The starting design is a 92-residue minibinder that rests its first and third helices against a PPOX class probable F420-dependent enzyme from Actinomycetes. Everything said here about structure and binding comes from computational prediction, not from measurement.

Target sequence: MVGKPEAVQLDNATRMLVEGKNFATVATLNADGSPHTSVVWLDADDGAVVFSTTTNRRKGRNLARDPRVSLTVIDAENPYRTVDIAGIAELIDDPEKTLPMRLSHKYVDADPPLEPNTVHRLIVRVTPHRITGFTGTRS

Starting design: SGIDYYELLIVVLKAPPSQYEALGKSFRKLARSSYNKLMKDGYDEHVLYDLKMVRFLIEQLAKKSGLPSIYDVLEEVERMVAIGEEMERAAQ

Structure prediction before any mutation:
Amino acid sequence: MVGKPEAVQLDNATRMLVEGKNFATVATLNADGSPHTSVVWLDADDGAVVFSTTTNRRKGRNLARDPRVSLTVIDAENPYRTVDIAGIAELIDDPEKTLPMRLSHKYVDADPPLEPNTVHRLIVRVTPHRITGFTGTRS
Amino acid sequence: SGIDYYELLIVVLKAPPSQYEALGKSFRKLARSSYNKLMKDGYDEHVLYDLKMVRFLIEQLAKKSGLPSIYDVLEEVERMVAIGEEMERAAQ
């Protein structure tokens, strides 16, 4: 029997990076196993990490097929402060587009323009199972 | 379309000052493209959304840069949006 990786807690340093106005690079797996990367806004949600995508974007399609995801958050104020999070994604329909609204207010303190109903938003909720980090230029 | 404008917002937020004028020109061109589609083909909800989202990108760039030249782009694009919104009302 193949077991799921156990979830790990966001420690305080990781939480602060995720909750800050930092960008994350997200890696997902294409159908042929090759990697795909993209940059996202993100936030913390009850011990998980969340970001928004659509059903049509490559990362959304990839995660619907294979939920394995890795992301790196880099501190905008100190690029040597980073955290790497490996985890499993859950895709949650966001018909009210709540996460783009929340993230727009977090990052730019503004409402986004109203998105057409034909754009289908997803919350990507990543449960971490491995977290590693580098908090400075020395050991 | 296939553009996620939130990814373009990240470009704006990461942009160094040396890129501000070039980004302003690029966003003006994108806005003009959307506006020209509305003028040629009539009201389309997705085209107006694209124009409004480009206006939003320019607003963020203007706020970040503080440059009069970027605020000039914003003023131009705001007029395009106003015309597009009038077309929307006429079609409803």
């Amino acid at each position: 029997m193949v077991g799921k990786p156990e979830a790990v807690q966001l420690d305080n340093a990781t939480r602060m990076l995720v909750e800050g106005k930092n960008f994350a690079t997200v890696a997902t797996l294409n159908a042929d196993g090759s990697p795909h990367t993209s940059v996202v806004w993100l936030d913390a949600d009850d011990g998980a990490v969340v970001f928004s995508t659509t059903t049509n974007r490559r990362k959304g399609r990839n995660l619907a097929r294979d939920p394995r995801v890795s992301l790196t958050v880099i501190d905008a104020e100190n690029p040597y402060r980073t955290v790497d999070i490996a985890g499993i994604a859950e895709l949650i329909d966001d018909p009210e587009k709540t996460l783009p609204m929340r993230l727009s207010h977090k990052y730019v303190d503004a409402d986004p323009p109203l998105e057409p109903n034909t754009v289908h938003r997803l919350i990507v909720r990543v449960t971490p199972h491995r977290i590693t980090g580098f908090t400075g230029t020395r050991s | 379309s296939g553009i996620d404008y939130y990814e373009l917002l990240i470009v704006v937020l990461k942009a160094p000052p040396s890129q501000y004028e070039a980004l302003g020109k690029s966003f003006r061109k994108l806005a003009r493209s959307s506006y020209n589609k509305l003028m040629k083909d009539g009201y389309d909800e997705h085209v107006l959304y694209d124009l409004k989202m480009v206006r939003f990108l320019i607003e963020q760039l203007a706020k970040k840069s503080g440059l009069p030249s970027i605020y000039d782009v914003l003023e131009e694009v705001e007029r395009m949006v106003a015309i597009g919104e009038e077309m929307e009302r006429a079609a409803q």

On the binder's first helix, Tyr6, Leu9, Ile10 and Leu13 cover a hydrophobic patch around the target's Phe23 and Trp41, while Glu7 forms salt bridges with the target's Arg57 and Lys59. The third helix follows a proline-rich target loop running from Ala110 to Thr118. Each variant is compared with the working design, meaning the best one so far.

## Variant 1: M53L

Assume M53L is introduced in the third helix. Is binding predicted to drop?

Prediction: Yes, it is predicted to drop. The binder's Met53 lies against Pro113 in the target loop. Leucine is also hydrophobic, but shorter and branched, and may fit the proline less well. The variant has no reliable pose to confirm this, and methionine stays.

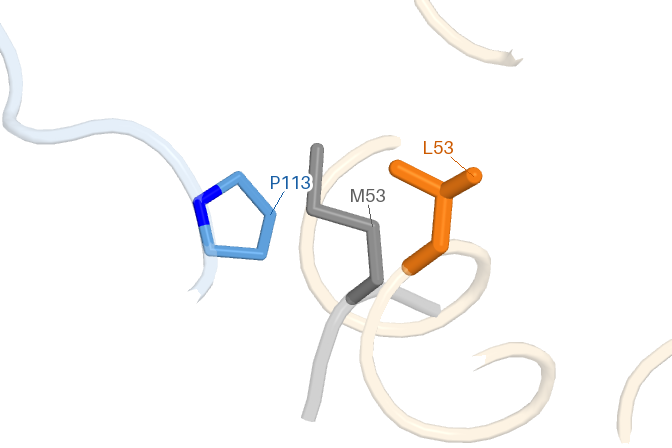
M53L beside the target's Pro113, with the old side chain in gray, the new one in orange and the target in blue. Throughout, dashed lines are the polar contacts of just the one model drawn; a bond that most other predictions lack is treated as absent in the text.

## Variant 2: Y49I

Does Y49I, a turn earlier on that helix, weaken the interaction?

Prediction: Yes, the modelled interaction is far weaker. The binder's Tyr49 spans the target loop from Pro113 to Pro116, and with isoleucine the binder cannot be placed with confidence. The smaller side chain probably cannot replace the ring's broad surface.

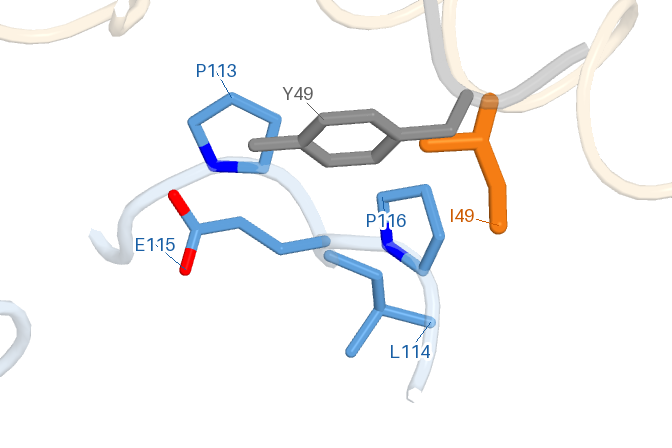
Y49I beside the target's Pro113, Leu114, Glu115 and Pro116.

## Variant 3: M53F

Claim: the M53F variant and the working design bind about equally. True or false?

Prediction: False; the variant is predicted to bind far better. Phenylalanine meets the same target residue as methionine, Pro113, so the gain likely lies in the quality of the contact: aromatic faces stack well against proline rings. M53F is carried forward.

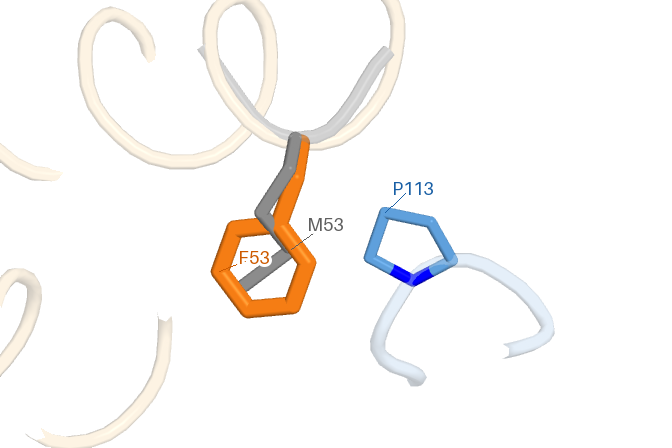
M53F next to the target's Pro113.

## Variant 4: L9A

Can you tell whether L9A, in the first helix, damages the interface?

Prediction: Yes, predicted binding suffers. Alanine still touches the target's Trp41, but presumably covers less of it than leucine does. The third helix's contacts shift too, with the binder's Lys52 leaving the target's Pro113 and its Phe56 trading the target's Ala110 and Asp111 for Val108.

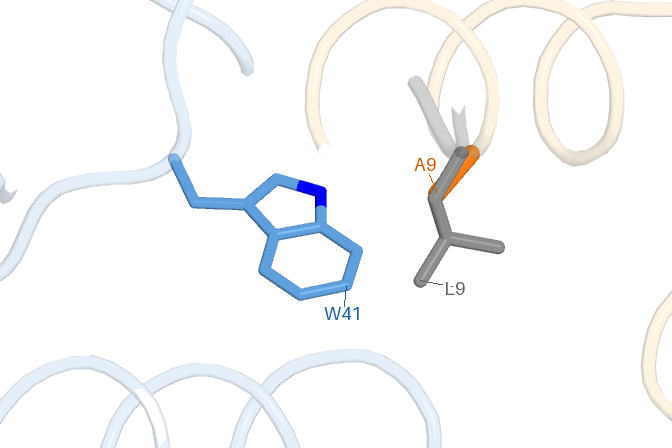
L9A next to the target's Trp41.

## Variant 5: D4M/F56L

Does D4M/F56L compromise binding relative to the working design?

Prediction: Yes, computed binding is severely compromised, and no dependable pose emerges. Asp4, in the binder's opening loop, touches the target's Arg57 and pairs with its Arg121, while the binder's Phe56 covers the target loop from Ala110 to Pro113. A charge and a ring disappear together, so either loss could be responsible.

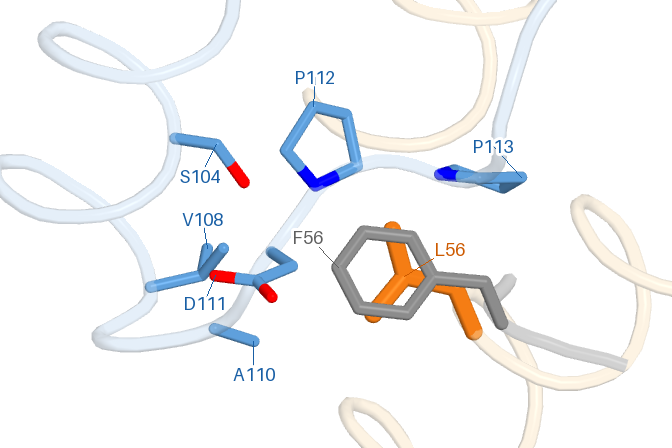
F56L among the target's Val108, Ala110, Asp111, Pro112 and Pro113.

## Variant 6: L13I

Suppose L13I is made in the first helix. Is binding expected to fall?

Prediction: Yes, it is expected to fall. Like leucine, isoleucine reaches the target's Phe23, Trp41 and Val108. Its branch near the backbone may nudge the helix, since the binder's Tyr6 loses the target's Pro100 and its Glu7 loses the salt bridge to the target's Arg57.

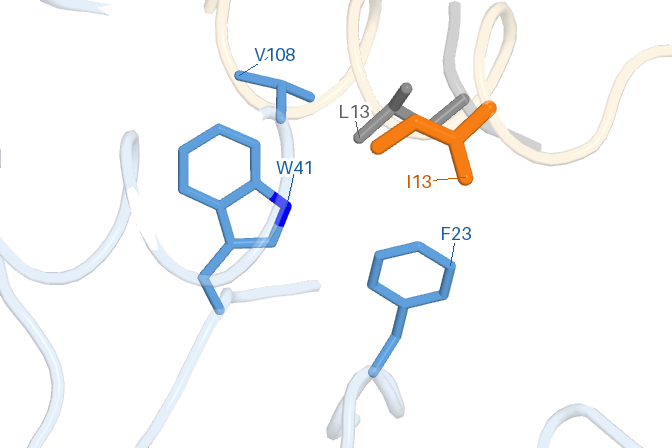
L13I among the target's Phe23, Trp41 and Val108.

## Variant 7: L13Y

Does L13Y loosen the binder's hold on the target?

Prediction: Yes, the modelled hold is much looser. Tyrosine keeps the target's Phe23 and reaches its Lys21, but gives up Trp41 and Val108. The ring seems too bulky for the space leucine occupies.

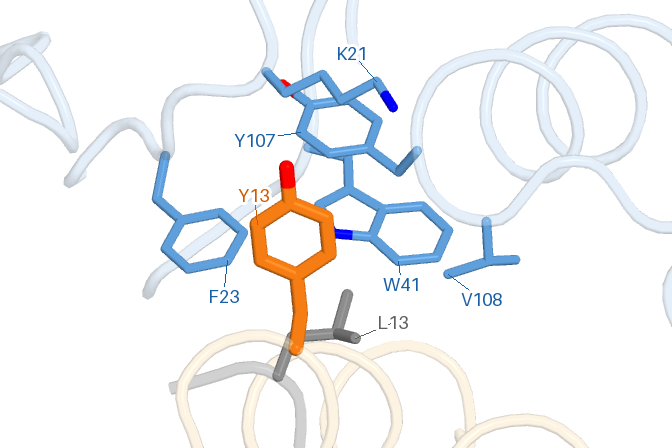
L13Y with the target's Lys21, Phe23, Trp41 and Val108.

## Variant 8: G2E/D4W

Claim: G2E/D4W, in the binder's opening loop, leaves binding about the same. True or false?

Prediction: False; predicted binding is far worse. Neither new residue settles on the target, so the backbone hydrogen bond to its Arg57 and the salt bridge to its Arg121 vanish. The binder's Tyr6 also loses the target's Pro100, Pro112 and Arg121. Larger side chains may dislodge this end of the binder, though their effects cannot be separated.

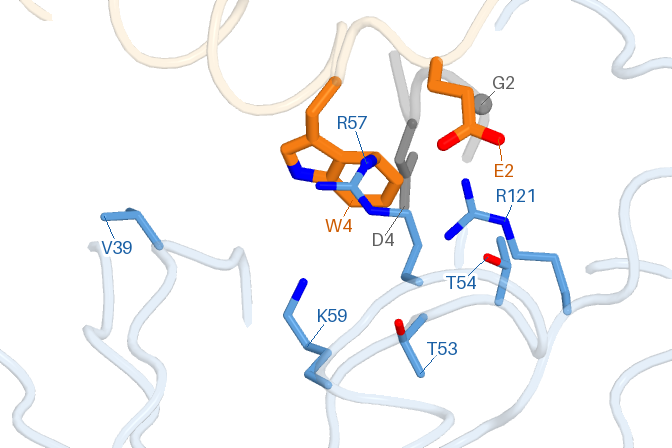
G2E/D4W near the target's Arg57, Lys59 and Arg121.

## Variant 9: Q60A

Would you say that Q60A, in the third helix, harms the interface?

Prediction: Yes, binding is expected to suffer. The binder's Gln60 leans on the target's Val108, which alanine appears too short to reach. The binder's Leu9 and Phe56 pick up that valine, evidently without making up the loss.

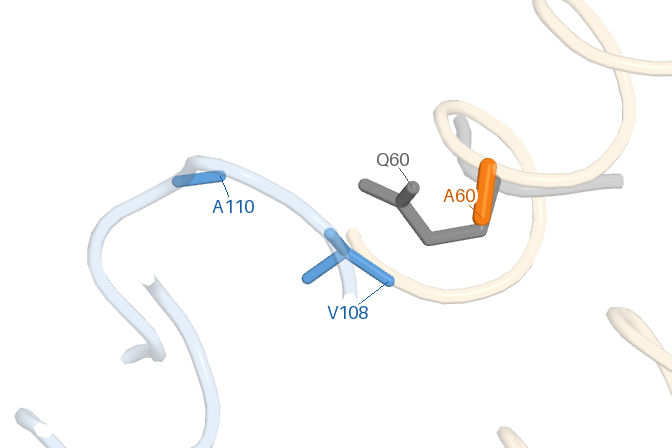
Q60A near the target's Val108 and Ala110.

## Variant 10: L13Q

Does L13Q compromise binding compared with the working design?

Prediction: No, it is a predicted improvement. Glutamine retains leucine's contacts with the target's Phe23, Trp41 and Val108 and adds a hydrogen bond to Trp41. A slim, flexible chain with a polar tip plausibly fits where isoleucine and tyrosine struggle. L13Q joins M53F in the working design.

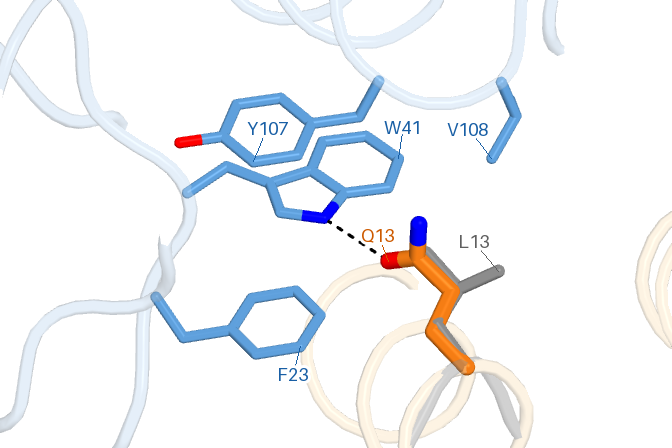
L13Q among the target's Phe23, Trp41, Tyr107 and Val108.

## Variant 11: I3L/L9H

Assume I3L/L9H is introduced. Is binding predicted to decline?

Prediction: Yes, a steep decline is predicted, and the binder's placement becomes uncertain. Its Ile3 only grazes the target's Arg57, whereas its Leu9 sits against the target's Trp41. That makes the more polar histidine the likelier culprit, although neither mutation is tested alone.

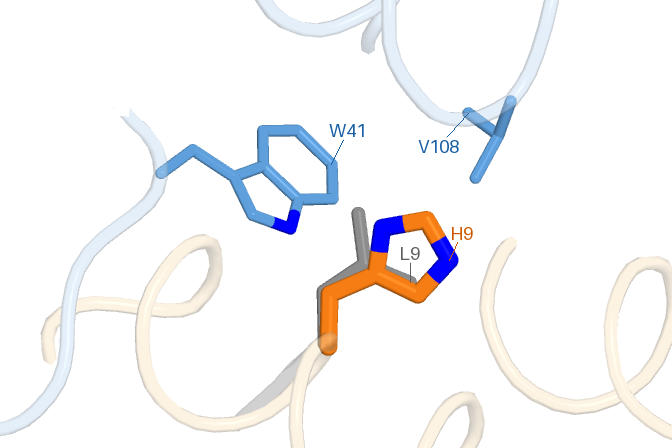
L9H near the target's Trp41 and Val108.

## Variant 12: Q13E/F56S

Does Q13E/F56S weaken the interaction?

Prediction: Yes, the computed interaction weakens greatly, leaving no trustworthy pose. Glutamate would bring a negative charge to the hydrophobic patch where the binder's Gln13 hydrogen-bonds to the target's Trp41. Serine removes the ring that covers the target's Ala110 to Pro113, and either change could be costly.

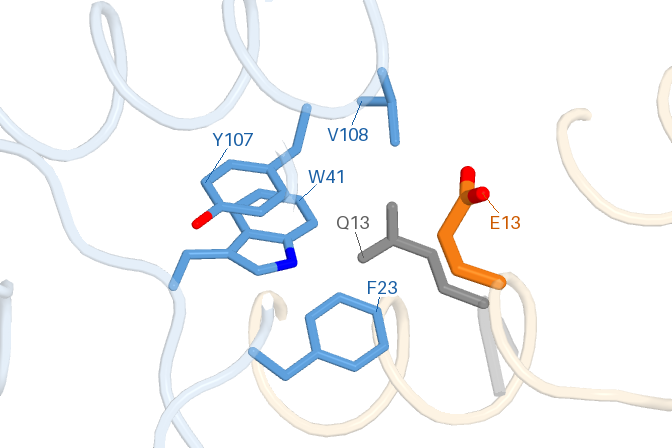
Q13E among the target's Phe23, Trp41, Tyr107 and Val108.

## Variant 13: F53A

Claim: the F53A variant binds about as well as the working design. True or false?

Prediction: False; it is predicted to bind far worse. Alanine scarcely reaches the target's Pro113, and the binder's Lys52 loses that proline too. New hydrogen bonds to the target's Glu115 and the backbone of its Val108 do not compensate, which supports the idea that Pro113 favors a broad ring.

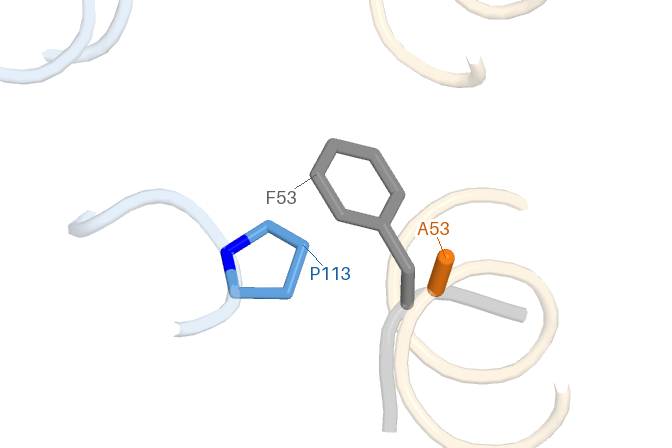
F53A next to the target's Pro113.

## Variant 14: L30K/Q60N

Can you tell whether L30K/Q60N damages the interface?

Prediction: No, binding is expected to benefit. Position 30, in the binder's second helix, has no lasting target contact before or after, and asparagine touches the target's Val108 as glutamine does. The binder's Asp4 and Glu7 even lose salt bridges to the target's Arg121 and Arg57, respectively. The contacts do not explain the gain, and neither mutation can take sole credit. Both are carried forward.

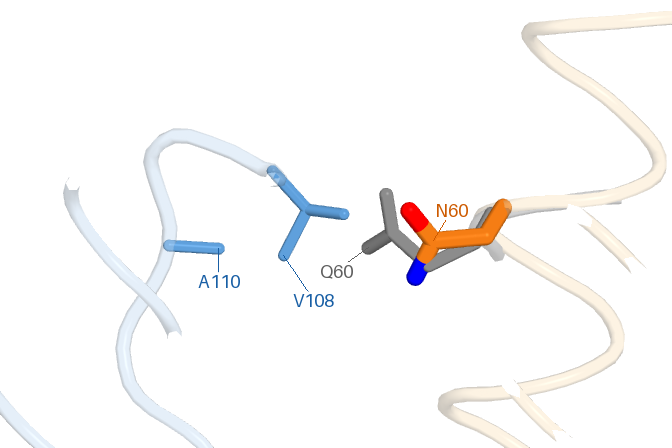
Q60N near the target's Val108 and Ala110.

## Variant 15: L9Y/Y49I

Does L9Y/Y49I impair binding relative to the working design?

Prediction: Yes, modelled binding is badly impaired, with no convincing pose. The pair alters the packing against both the target's Trp41 and its Pro113 to Pro116 stretch. Y49I is very harmful alone in an earlier variant and may suffice here, so the effect of L9Y remains unknown.

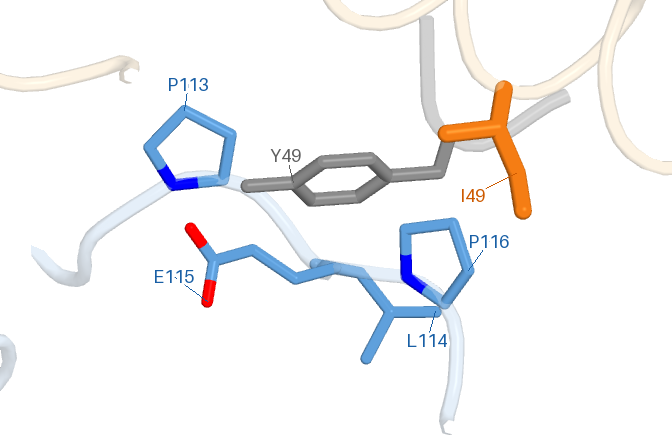
Y49I alongside the target loop from Pro113 to Pro116.

## Variant 16: E45D

Suppose E45D is made in the third helix. Is binding predicted to drop?

Prediction: No, it is predicted to stay about level. Glutamate rests on the target's Pro116, while the shorter aspartate keeps the charge and merely brushes it, suggesting that this contact matters little. The working design keeps Glu45.

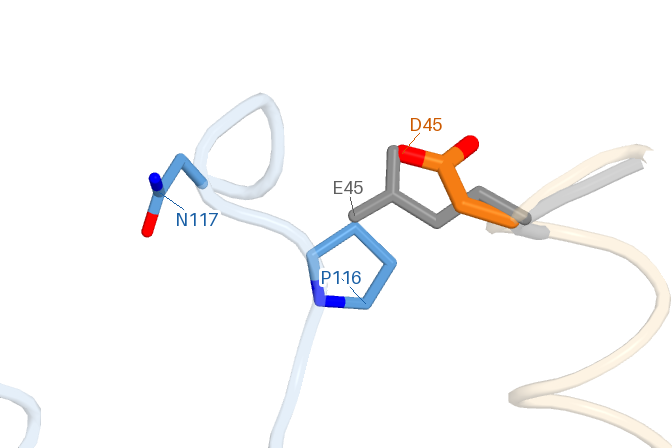
E45D near the target's Pro116 and Asn117.

## The resulting design

The overall best design is variant 14, which carries L13Q/L30K/M53F/Q60N. It is predicted to bind far better than the start, and its interface is modelled with confidence.

Final sequence: SGIDYYELLIVVQKAPPSQYEALGKSFRKKARSSYNKLMKDGYDEHVLYDLKFVRFLIENLAKKSGLPSIYDVLEEVERMVAIGEEMERAAQ

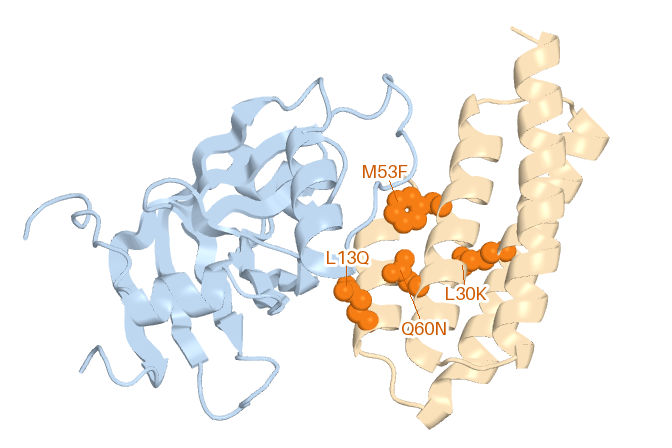
The whole final complex, with the target in pale blue, the binder in pale orange and the side chains that differ from the start as orange spheres.

## What this target wants

Along the target's proline-rich loop, the predictions favor aromatic rings on the binder's third helix. The evidence is direct for Tyr49 and Phe53, and suggestive for Phe56, which changes only alongside other mutations. Binder position 60 appears to need enough length to reach the target's Val108, as asparagine and glutamine have, while position 45 accepts either acidic residue.

Around the target's Phe23 and Trp41, the predictions favor leucine at binder position 9 and a glutamine at 13 that both packs and hydrogen-bonds. The binder's Tyr6 and Ile10 complete this patch, though neither is varied. Its acidic Asp4 and Glu7 complement the target's basic Arg57 and Lys59.

The predictions argue against replacing the binder's interface rings with smaller side chains, trimming positions 9 or 60 to alanine, and placing isoleucine or tyrosine at 13. Less certainly, since the evidence comes from paired mutations, they also discourage added bulk in the opening loop, histidine at 9 and a negative charge at 13.